# Nanobody variants against the ThiamineS protein of Methanobacterium

A methionine in a helix of the target, the ThiamineS protein from Methanobacterium, sits at the centre of this site. Aromatic side chains of the starting nanobody gather around it, and the interface extends over neighbouring strands and loops.

Target sequence: MKINVKVGNNEDTVTISGEKTIKDLLESMEIAAETVVVKKNDYIVIDEEILEDGDSIEVIQVIYGG

Starting nanobody: ELQLVESGGGLVQAGGSLTVSCAASGDTQNIFRMGWSRQAPGKERELVAAIFFYGGINYADTVKGRFTISRDNAKNTLYLQMNSLKPEDTAMYYCAAATELIPPSEYDHWGQGTQVTVSG

A model of the two together, with the target as the first chain:
């Protein structure tokens, strides 16, 4: 299956074999889950969420302060 | 099919510098991660550096501050600039790519390698 993944201004198609989760994606990207918010098809999701063919994933850095 | 061909290896004196290159051809779209690994005789293959599609970069502790990975997307070429070389950096250097979501230290495509020998 294939998904679209955007991190900041970088975006690409990622190929996946078997069942994978947001957690699997973040681990493979070496991104700490506690440092980001993830949207799946414009909805904020938790890292146990299963990836589905054609998903649009956005990984957003969490910014404190303000 | 994705193909990876390394070049730029050679003999260099300790304290010297060398840049190795990896030319990617064929199915070069949508590469999740590229990197360099090395293997010295009688030792296990060791990850040296990796660059992700989103621009993230990781280095092995043994090369931090001395080696720089970079990628030229227009030329489909991956580089490893090696400075302050030591005899223990002597190894066959392999270019690698992950074309799928796979664990961080795993790759599904490999080049044939280029030999780097550091004499000191």
């Amino acid at each position: 299956m294939k998904i679209n993944v955007k991190v900041g201004n970088n975006e690409d198609t990622v190929t996946i074999s078997g069942e994978k989760t947001i957690k699997d994606l973040l681990e493979s990207m070496e991104i700490a889950a506690e440092t980001v918010v993830v949207k799946k098809n414009d909805y904020i999701v938790i890292d146990e969420e299963i990836l589905e063919d054609g998903d649009s994933i956005e990984v957003i850095q969490v910014i404190y302060g303000g | 099919e994705l193909q990876l061909v390394e070049s730029g290896g050679g003999l260099v004196q300790a304290g010297g510098s060398l840049t190795v290159s990896c030319a990617a051809s064929g199915d070069t779209q949508n590469i999740f991660r590229m990197g360099w690994s090395r293997q010295a005789p009688g030792k296990e293959r060791e990850l040296v550096a990796a660059i992700f599609f989103y621009g993230g970069i990781n280095y092995a502790d043994t090369v931090k501050g001395r080696f720089t990975i970079s990628r030229d997307n227009a030329k489909n070429t991956l580089y490893l600039q090696m400075n302050s070389l030591k005899p223990e950096d002597t190894a066959m250097y392999y270019c690698a790519a992950a074309t799928e979501l796979i664990p961080p230290s795993e790759y599904d495509h490999w080049g044939q390698g280029t030999q780097v020998t550091v004499s000191g």

Numbering runs sequentially along each chain, not by an antibody scheme. Target residues, such as the target's central Met29, are always identified as the target's; all others belong to the binder, whose binding loops are CDR1, CDR2 and CDR3. All structures and outcomes here come from computation, not experiment. Each design is made from, and compared with, the best so far, called the reference.

Design 1. With leucine in place of Phe52 in CDR2 and arginine in place of Glu106 in CDR3, predicted affinity rises above the starting reference. Leu52 keeps the packing against target Met29 but gives up target Glu30, while Tyr54 gains packing against target Asn10. Position 106 makes no lasting contact before or after. Neither mutation can be credited alone, and both are carried forward.

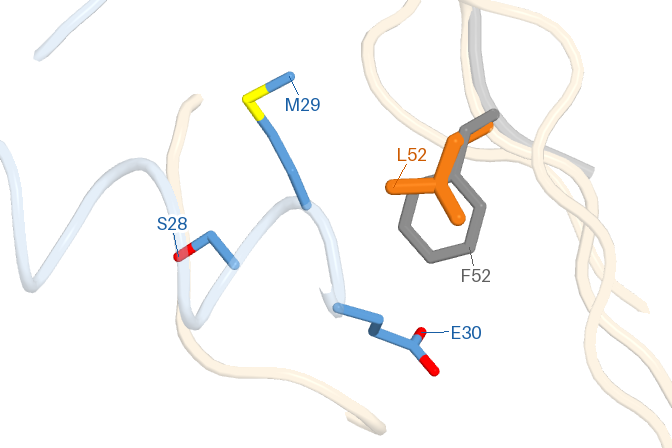
Leucine (orange, new) in place of Phe52 (gray, old), with target Ser28, Met29 and Glu30 in blue. Here and below, any dashes link polar atoms that lie close in one sampled model; the text follows the consensus of the predictions, so the two can differ.

Design 2. For isoleucine in place of Leu52, the affinity prediction is a decline from the reference. Both isomers rest against target Met29. Elsewhere, Arg33 gains a hydrogen bond to target Ser28 and Asn30 loses one to target Asp12, a trade that does not clearly explain the result. Leucine stays.

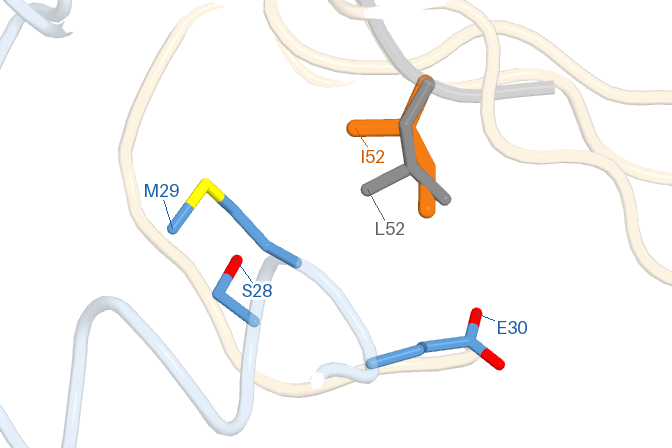
Isoleucine in place of Leu52, beside target Ser28, Met29 and Glu30.

Design 3. The form with lysine in place of Asn30 in CDR1 and histidine in place of Tyr54 in CDR2 is predicted to perform far worse than the reference. It cannot be placed reliably on the target. In the reference, Asn30 hydrogen-bonds to target Asp12, while Tyr54 lies against target Val7, Asn10, Met29 and Ile31. Either loss could matter.

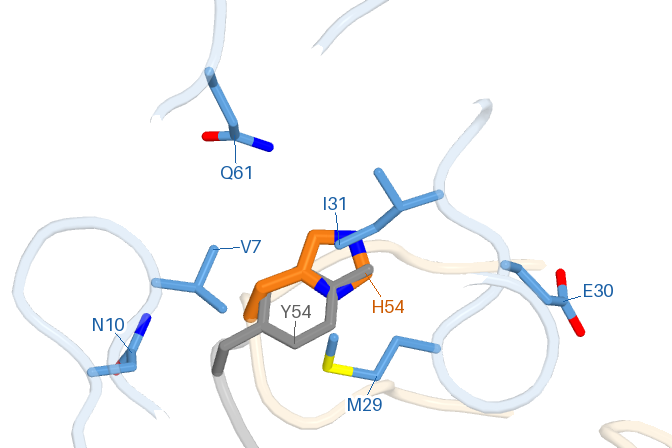
Histidine in place of Tyr54, near target Val7, Asn10, Met29 and Ile31.

Design 4. Valine in place of Leu101 in CDR3, set against the reference, leaves the predicted advantage with the reference. Leucine reaches between strand and helix, touching target Val14, Ile16, Lys20, Leu25 and Ser28. Valine keeps the backbone hydrogen bond with target Thr15 and adds one to target Lys20, but packs only against target Ile16 and Leu25. The shorter side chain probably underfills this space; Asn30 also loses its contacts.

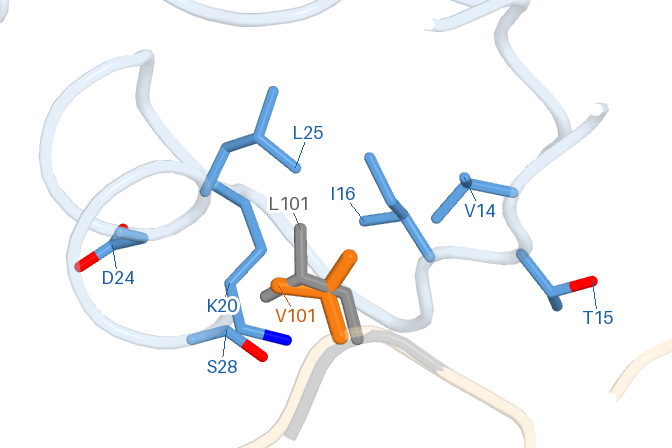
Valine in place of Leu101, among target Val14, Thr15, Ile16, Lys20 and Leu25.

Design 5. Threonine in place of Arg33 in CDR1 brings a large predicted loss in complex formation. Arginine hydrogen-bonds to the backbone of target Ser28. Threonine is plausibly too short to do so, although the variant yields no dependable structure to check.

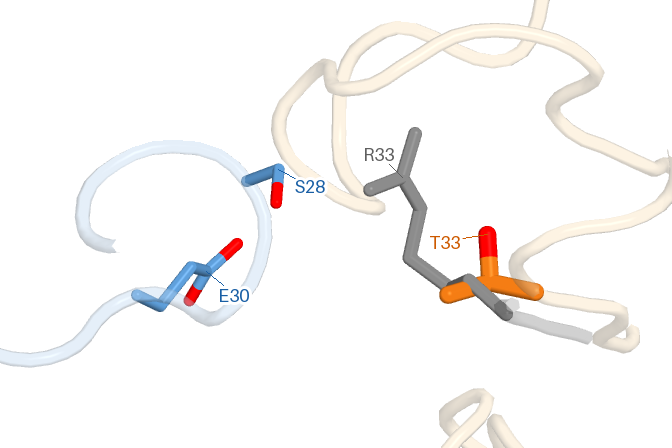
Threonine in place of Arg33, with target Ser28 and Glu30.

Design 6. With valine in place of Phe53 in CDR2, predicted affinity sinks far below the reference. The ring spans target Val5, Asp12 and Val14 on the strands and target Met29 on the helix. The variant's position is uncertain, but a small branched side chain is unlikely to cover this broad, mostly nonpolar patch.

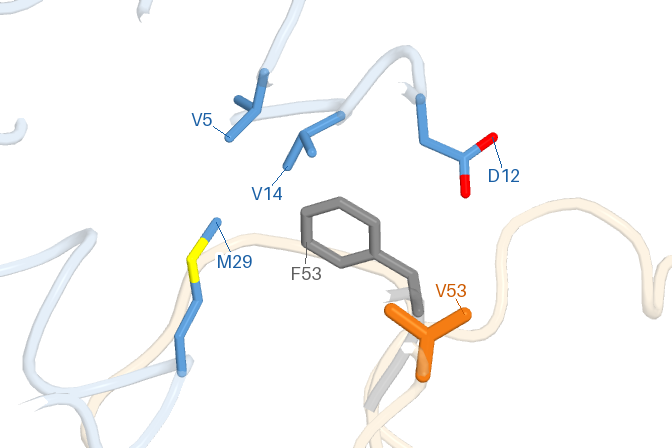
Valine in place of Phe53, facing target Val5, Asp12, Val14 and Met29.

Design 7. For asparagine in place of Arg33 and alanine in place of Leu52, the affinity prediction is a steep decline from the reference. No trustworthy binding arrangement emerges. Both side chains are shortened, which may cost the hydrogen bond to target Ser28 and the packing against target Met29.

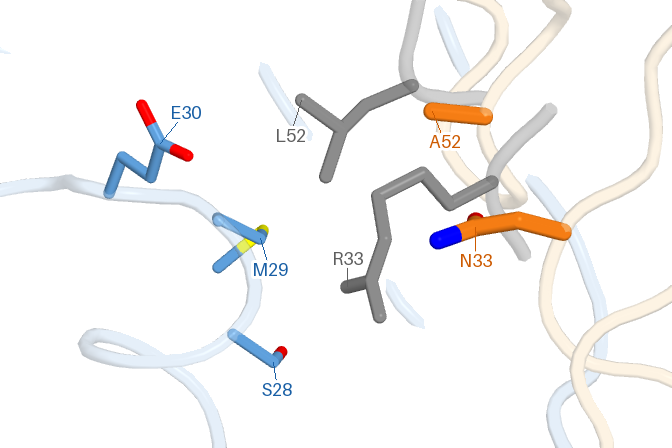
Alanine in place of Leu52 and asparagine in place of Arg33, near target Ser28, Met29 and Glu30.

Design 8. The form with glycine in place of Leu101 is expected to perform far worse than the reference. Its backbone still pairs with target Thr15 and now bonds to target Ser28, but leucine's packing is gone. Ile102 trades its bond to target Ser28 for contact with target Ile16 and Lys20, and Arg33 gains a salt bridge to target Glu30. These adjustments apparently cannot replace a buried hydrophobic side chain.

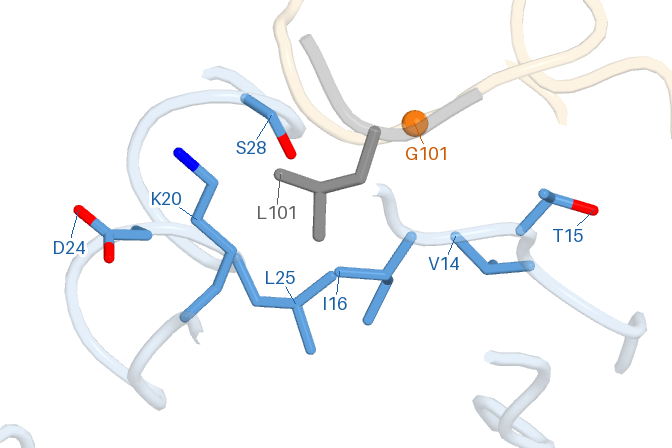
Glycine in place of Leu101, with target Thr15, Ile16, Lys20 and Ser28.

Design 9. Isoleucine in place of Leu101 with leucine in place of Pro103 leaves a large predicted advantage with the reference. Ile101 retains target Val14, Ile16 and Leu25 but misses target Lys20 and Ser28. Pro103 only grazes target Ser28, and Leu103 finds no stable partner. Removing proline may loosen CDR3, though the mutations' effects cannot be separated.

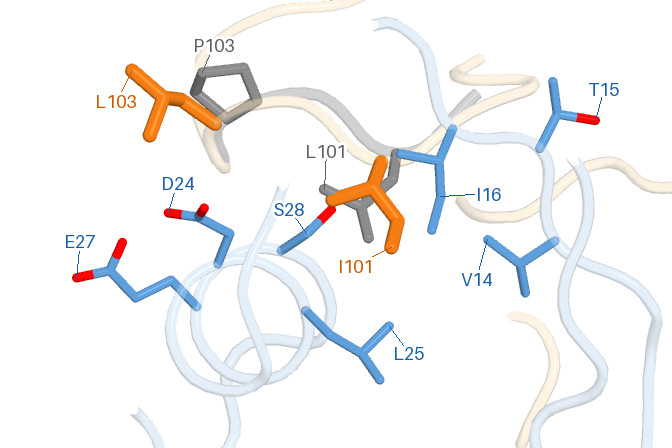
Isoleucine in place of Leu101 and leucine in place of Pro103, near target Val14, Ile16, Leu25 and Ser28.

Design 10. Serine in place of Asn30 with isoleucine in place of Leu52 brings a large computed loss in binding. Ser30 gives up asparagine's contacts with target Asp12 and Thr13, Ile52 touches target Met29 and Glu30, and Phe53 slips off target Val14. Isoleucine alone costs less in design 2, which suggests that Asn30 contributes.

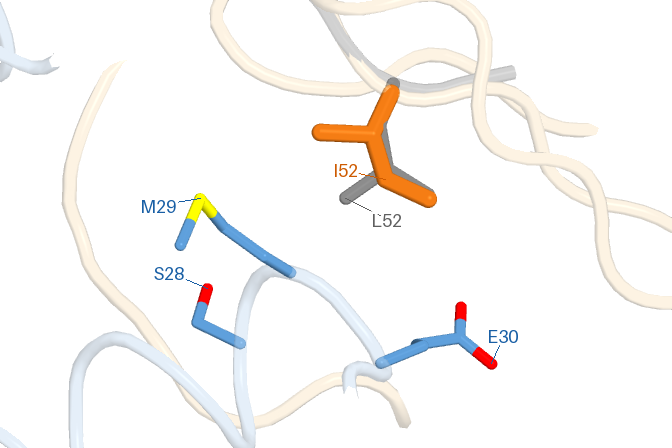
Isoleucine in place of Leu52, alongside target Ser28, Met29 and Glu30.

Design 11. With leucine in place of Tyr54 and alanine in place of Leu101, modelled affinity falls far below the reference. The complex is too uncertain for new contacts to be read. The original residues cover separate hydrophobic patches, around target Val7 and target Leu25 respectively, so CDR2 and CDR3 probably both lose packing.

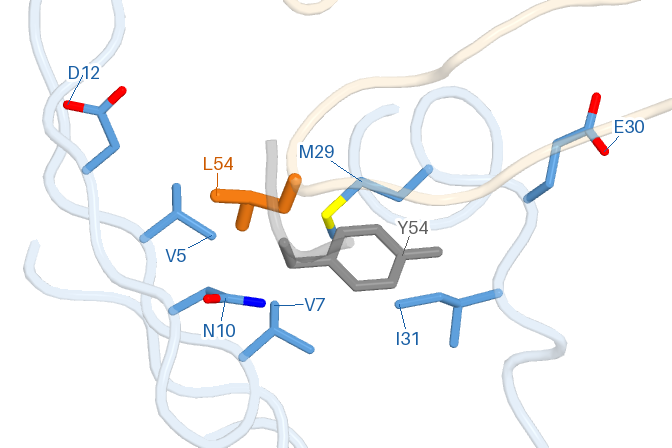
Leucine in place of Tyr54, near target Val7, Asn10, Met29 and Ile31.

Design 12. For serine in place of Leu52, the affinity prediction is a sharp decline from the reference. Leucine lies against target Met29, whereas the variant has no convincing placement. A small hydroxyl side chain is presumably a poor cover for methionine's nonpolar surface.

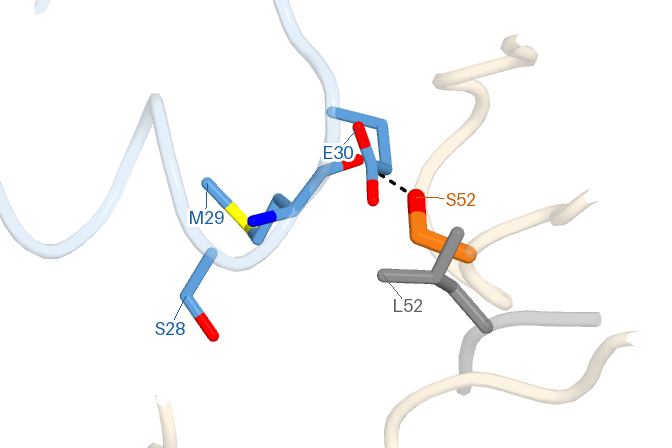
Serine in place of Leu52, beside target Ser28, Met29 and Glu30.

Design 13. The form with tyrosine in place of the binder's Ile31 and valine in place of Phe32, both in CDR1, is predicted to perform far worse than the reference. Ile31 merely brushes target Asp12, while Phe32 sits against target Val14, Ser28 and Met29. Losing that ring is a plausible cause, but with no reliable complex, tyrosine's added bulk cannot be excluded.

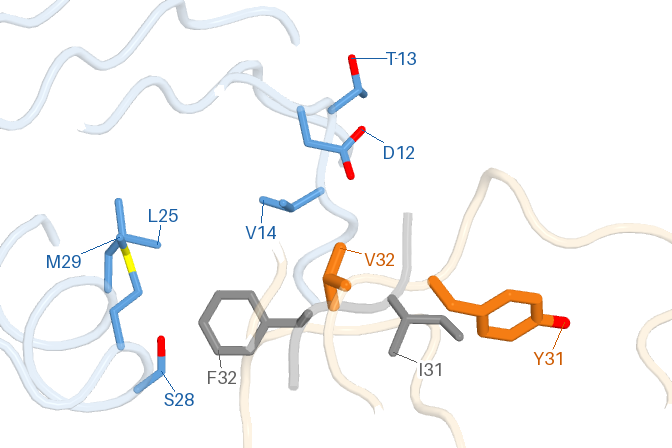
Valine in place of Phe32 and tyrosine in place of binder Ile31, with target Asp12, Val14, Ser28 and Met29.

Design 14. Isoleucine in place of Leu52 with phenylalanine in place of Tyr107 in CDR3 gives the variant the predicted advantage over the reference. Ile52 touches target Glu30 as well as target Met29; neither ring at 107 makes lasting contact with the target. Since this design differs from design 2 only at 107, Phe107 appears to help, by a route the contacts do not reveal. Both mutations join the reference.

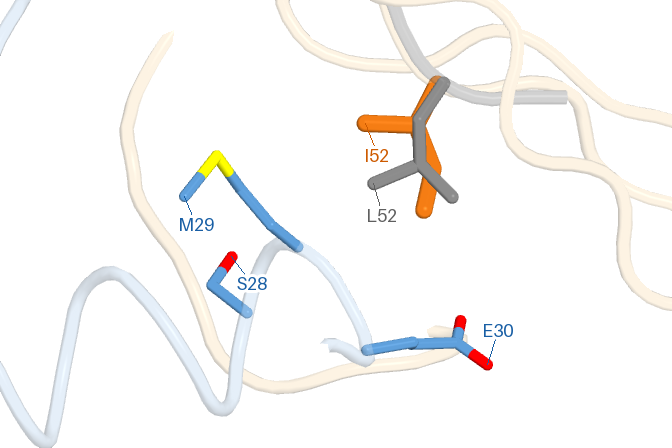
Isoleucine in place of Leu52, with target Ser28, Met29 and Glu30.

Design 15. Tryptophan in place of Phe32 with aspartate in place of Leu101 brings a large predicted loss against the new reference. The binding geometry is unresolved. Tryptophan may crowd target Val14 and Met29, and aspartate would put a charge beside nonpolar target Ile16 and Leu25. Either could account for the loss.

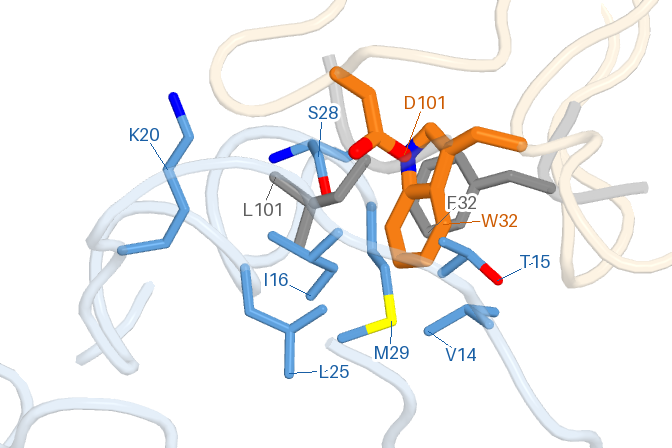
Aspartate in place of Leu101 and tryptophan in place of Phe32, near target Val14, Ile16, Leu25 and Met29.

Design 16. With aspartate in place of Ile52 and valine in place of Leu101, expected affinity drops far below the reference. Asp52 scarcely reaches target Met29, and its charge may repel target Glu30, against which Asn58 no longer packs. Val101 loses packing with target Lys20 and Ser28. The drop is steeper than for valine alone in design 4, suggesting that aspartate adds a penalty.

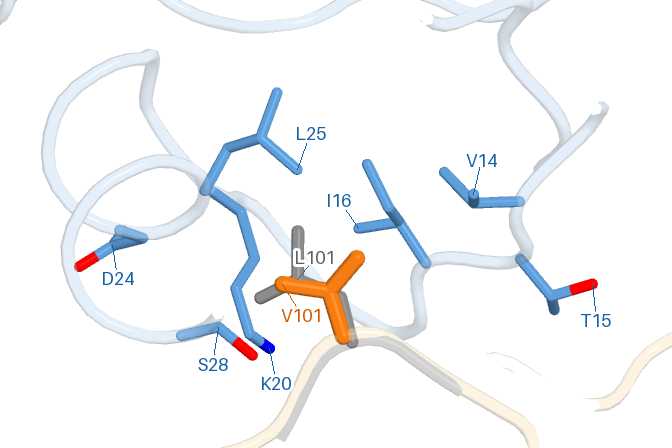
Valine in place of Leu101, with target Val14, Ile16, Lys20, Leu25 and Ser28.

Design 17. For leucine in place of Tyr54 alone, the affinity prediction is a large decline from the reference. Tyrosine combines packing around target Val7 and Ile31 with a hydrogen bond to the backbone of target Met29. No credible complex is obtained, but leucine lacks both ring and hydroxyl, so hydrophobicity alone seems insufficient.

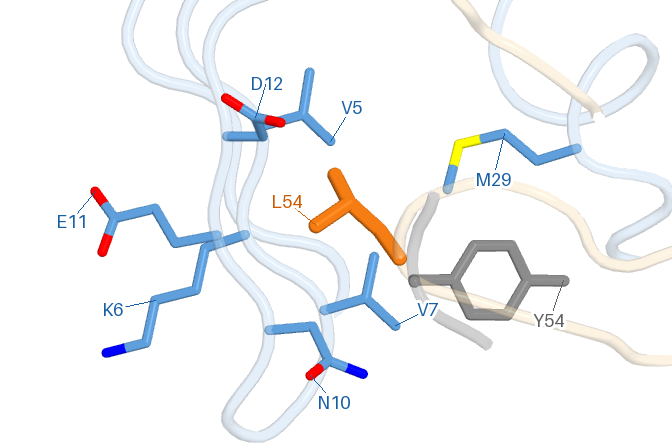
Leucine in place of Tyr54, facing target Val5, Val7, Asn10 and Met29.

Design 18. The form with serine in place of Leu101 is computed to perform far worse than the reference. Its contacts cannot be established. Small, polar serine probably leaves the space between target Val14, Ile16 and Leu25 unfilled, consistent with the glycine and valine results.

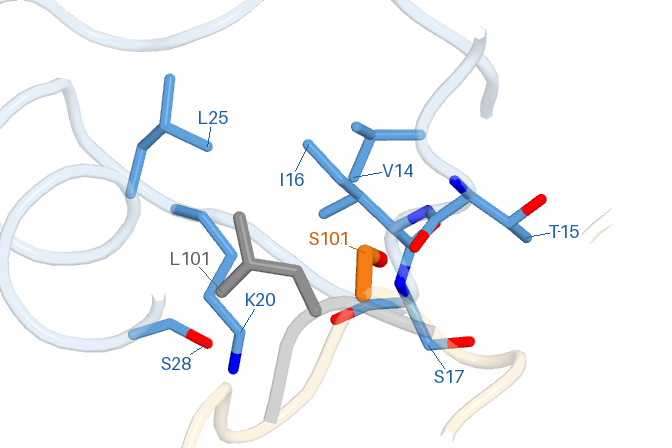
Serine in place of Leu101, overlaid on the reference's pose, with target Val14, Ile16 and Leu25.

Design 19. Threonine in place of Ile102 in CDR3, set against the reference, gives the predicted advantage to the variant. Both residues hydrogen-bond through their backbone to target Ser28, so the contacts do not explain the gain. A polar side chain may simply suit a position that does no packing in the reference. Thr102 is kept.

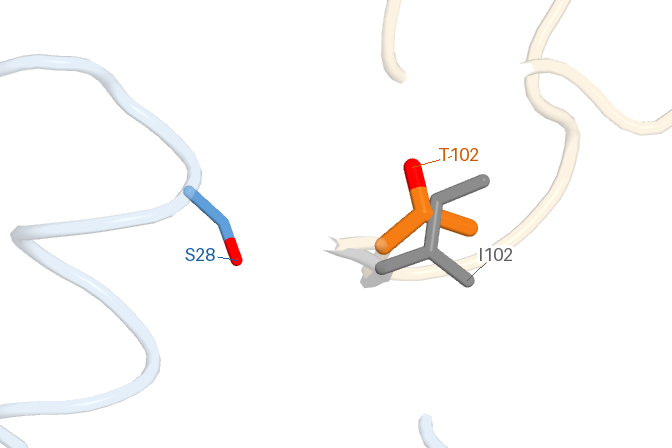
Threonine in place of Ile102, beside target Ser28.

Design 19 is the best overall and is predicted to bind far better than the start, from which it differs by Ile52, Thr102, Arg106 and Phe107.

Final nanobody: ELQLVESGGGLVQAGGSLTVSCAASGDTQNIFRMGWSRQAPGKERELVAAIIFYGGINYADTVKGRFTISRDNAKNTLYLQMNSLKPEDTAMYYCAAATELTPPSRFDHWGQGTQVTVSG

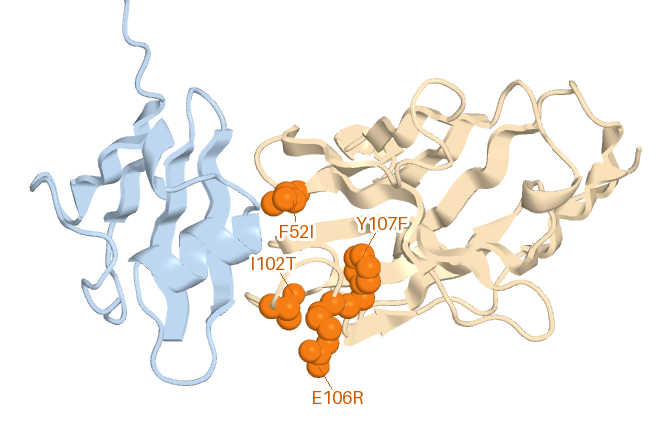
The final complex, with the target pale blue, the binder pale orange and side chains that differ from the start as orange spheres.

The predictions favor a binder that covers target Met29 and the adjoining strands with large, well-fitting side chains. That means phenylalanine at 53, tyrosine with its hydroxyl at 54, and probably phenylalanine at 32, which is changed only alongside other mutations. At 101, leucine fills the space between strand and helix best among the residues tried, while its backbone pairs with target Thr15. Position 52 suits leucine or isoleucine, depending on the accompanying mutations.

Around this core, the predictions favor long Arg33 reaching the backbone of target Ser28, and probably Asn30 bonding to target Asp12. They also prefer Thr102 and Phe107 and accommodate Arg106, although none of these side chains steadily touches the target. They disfavor shortening 33 or 101, replacing the rings at 53 and 54 with aliphatic groups, and placing small polar or acidic residues at 52 or 101.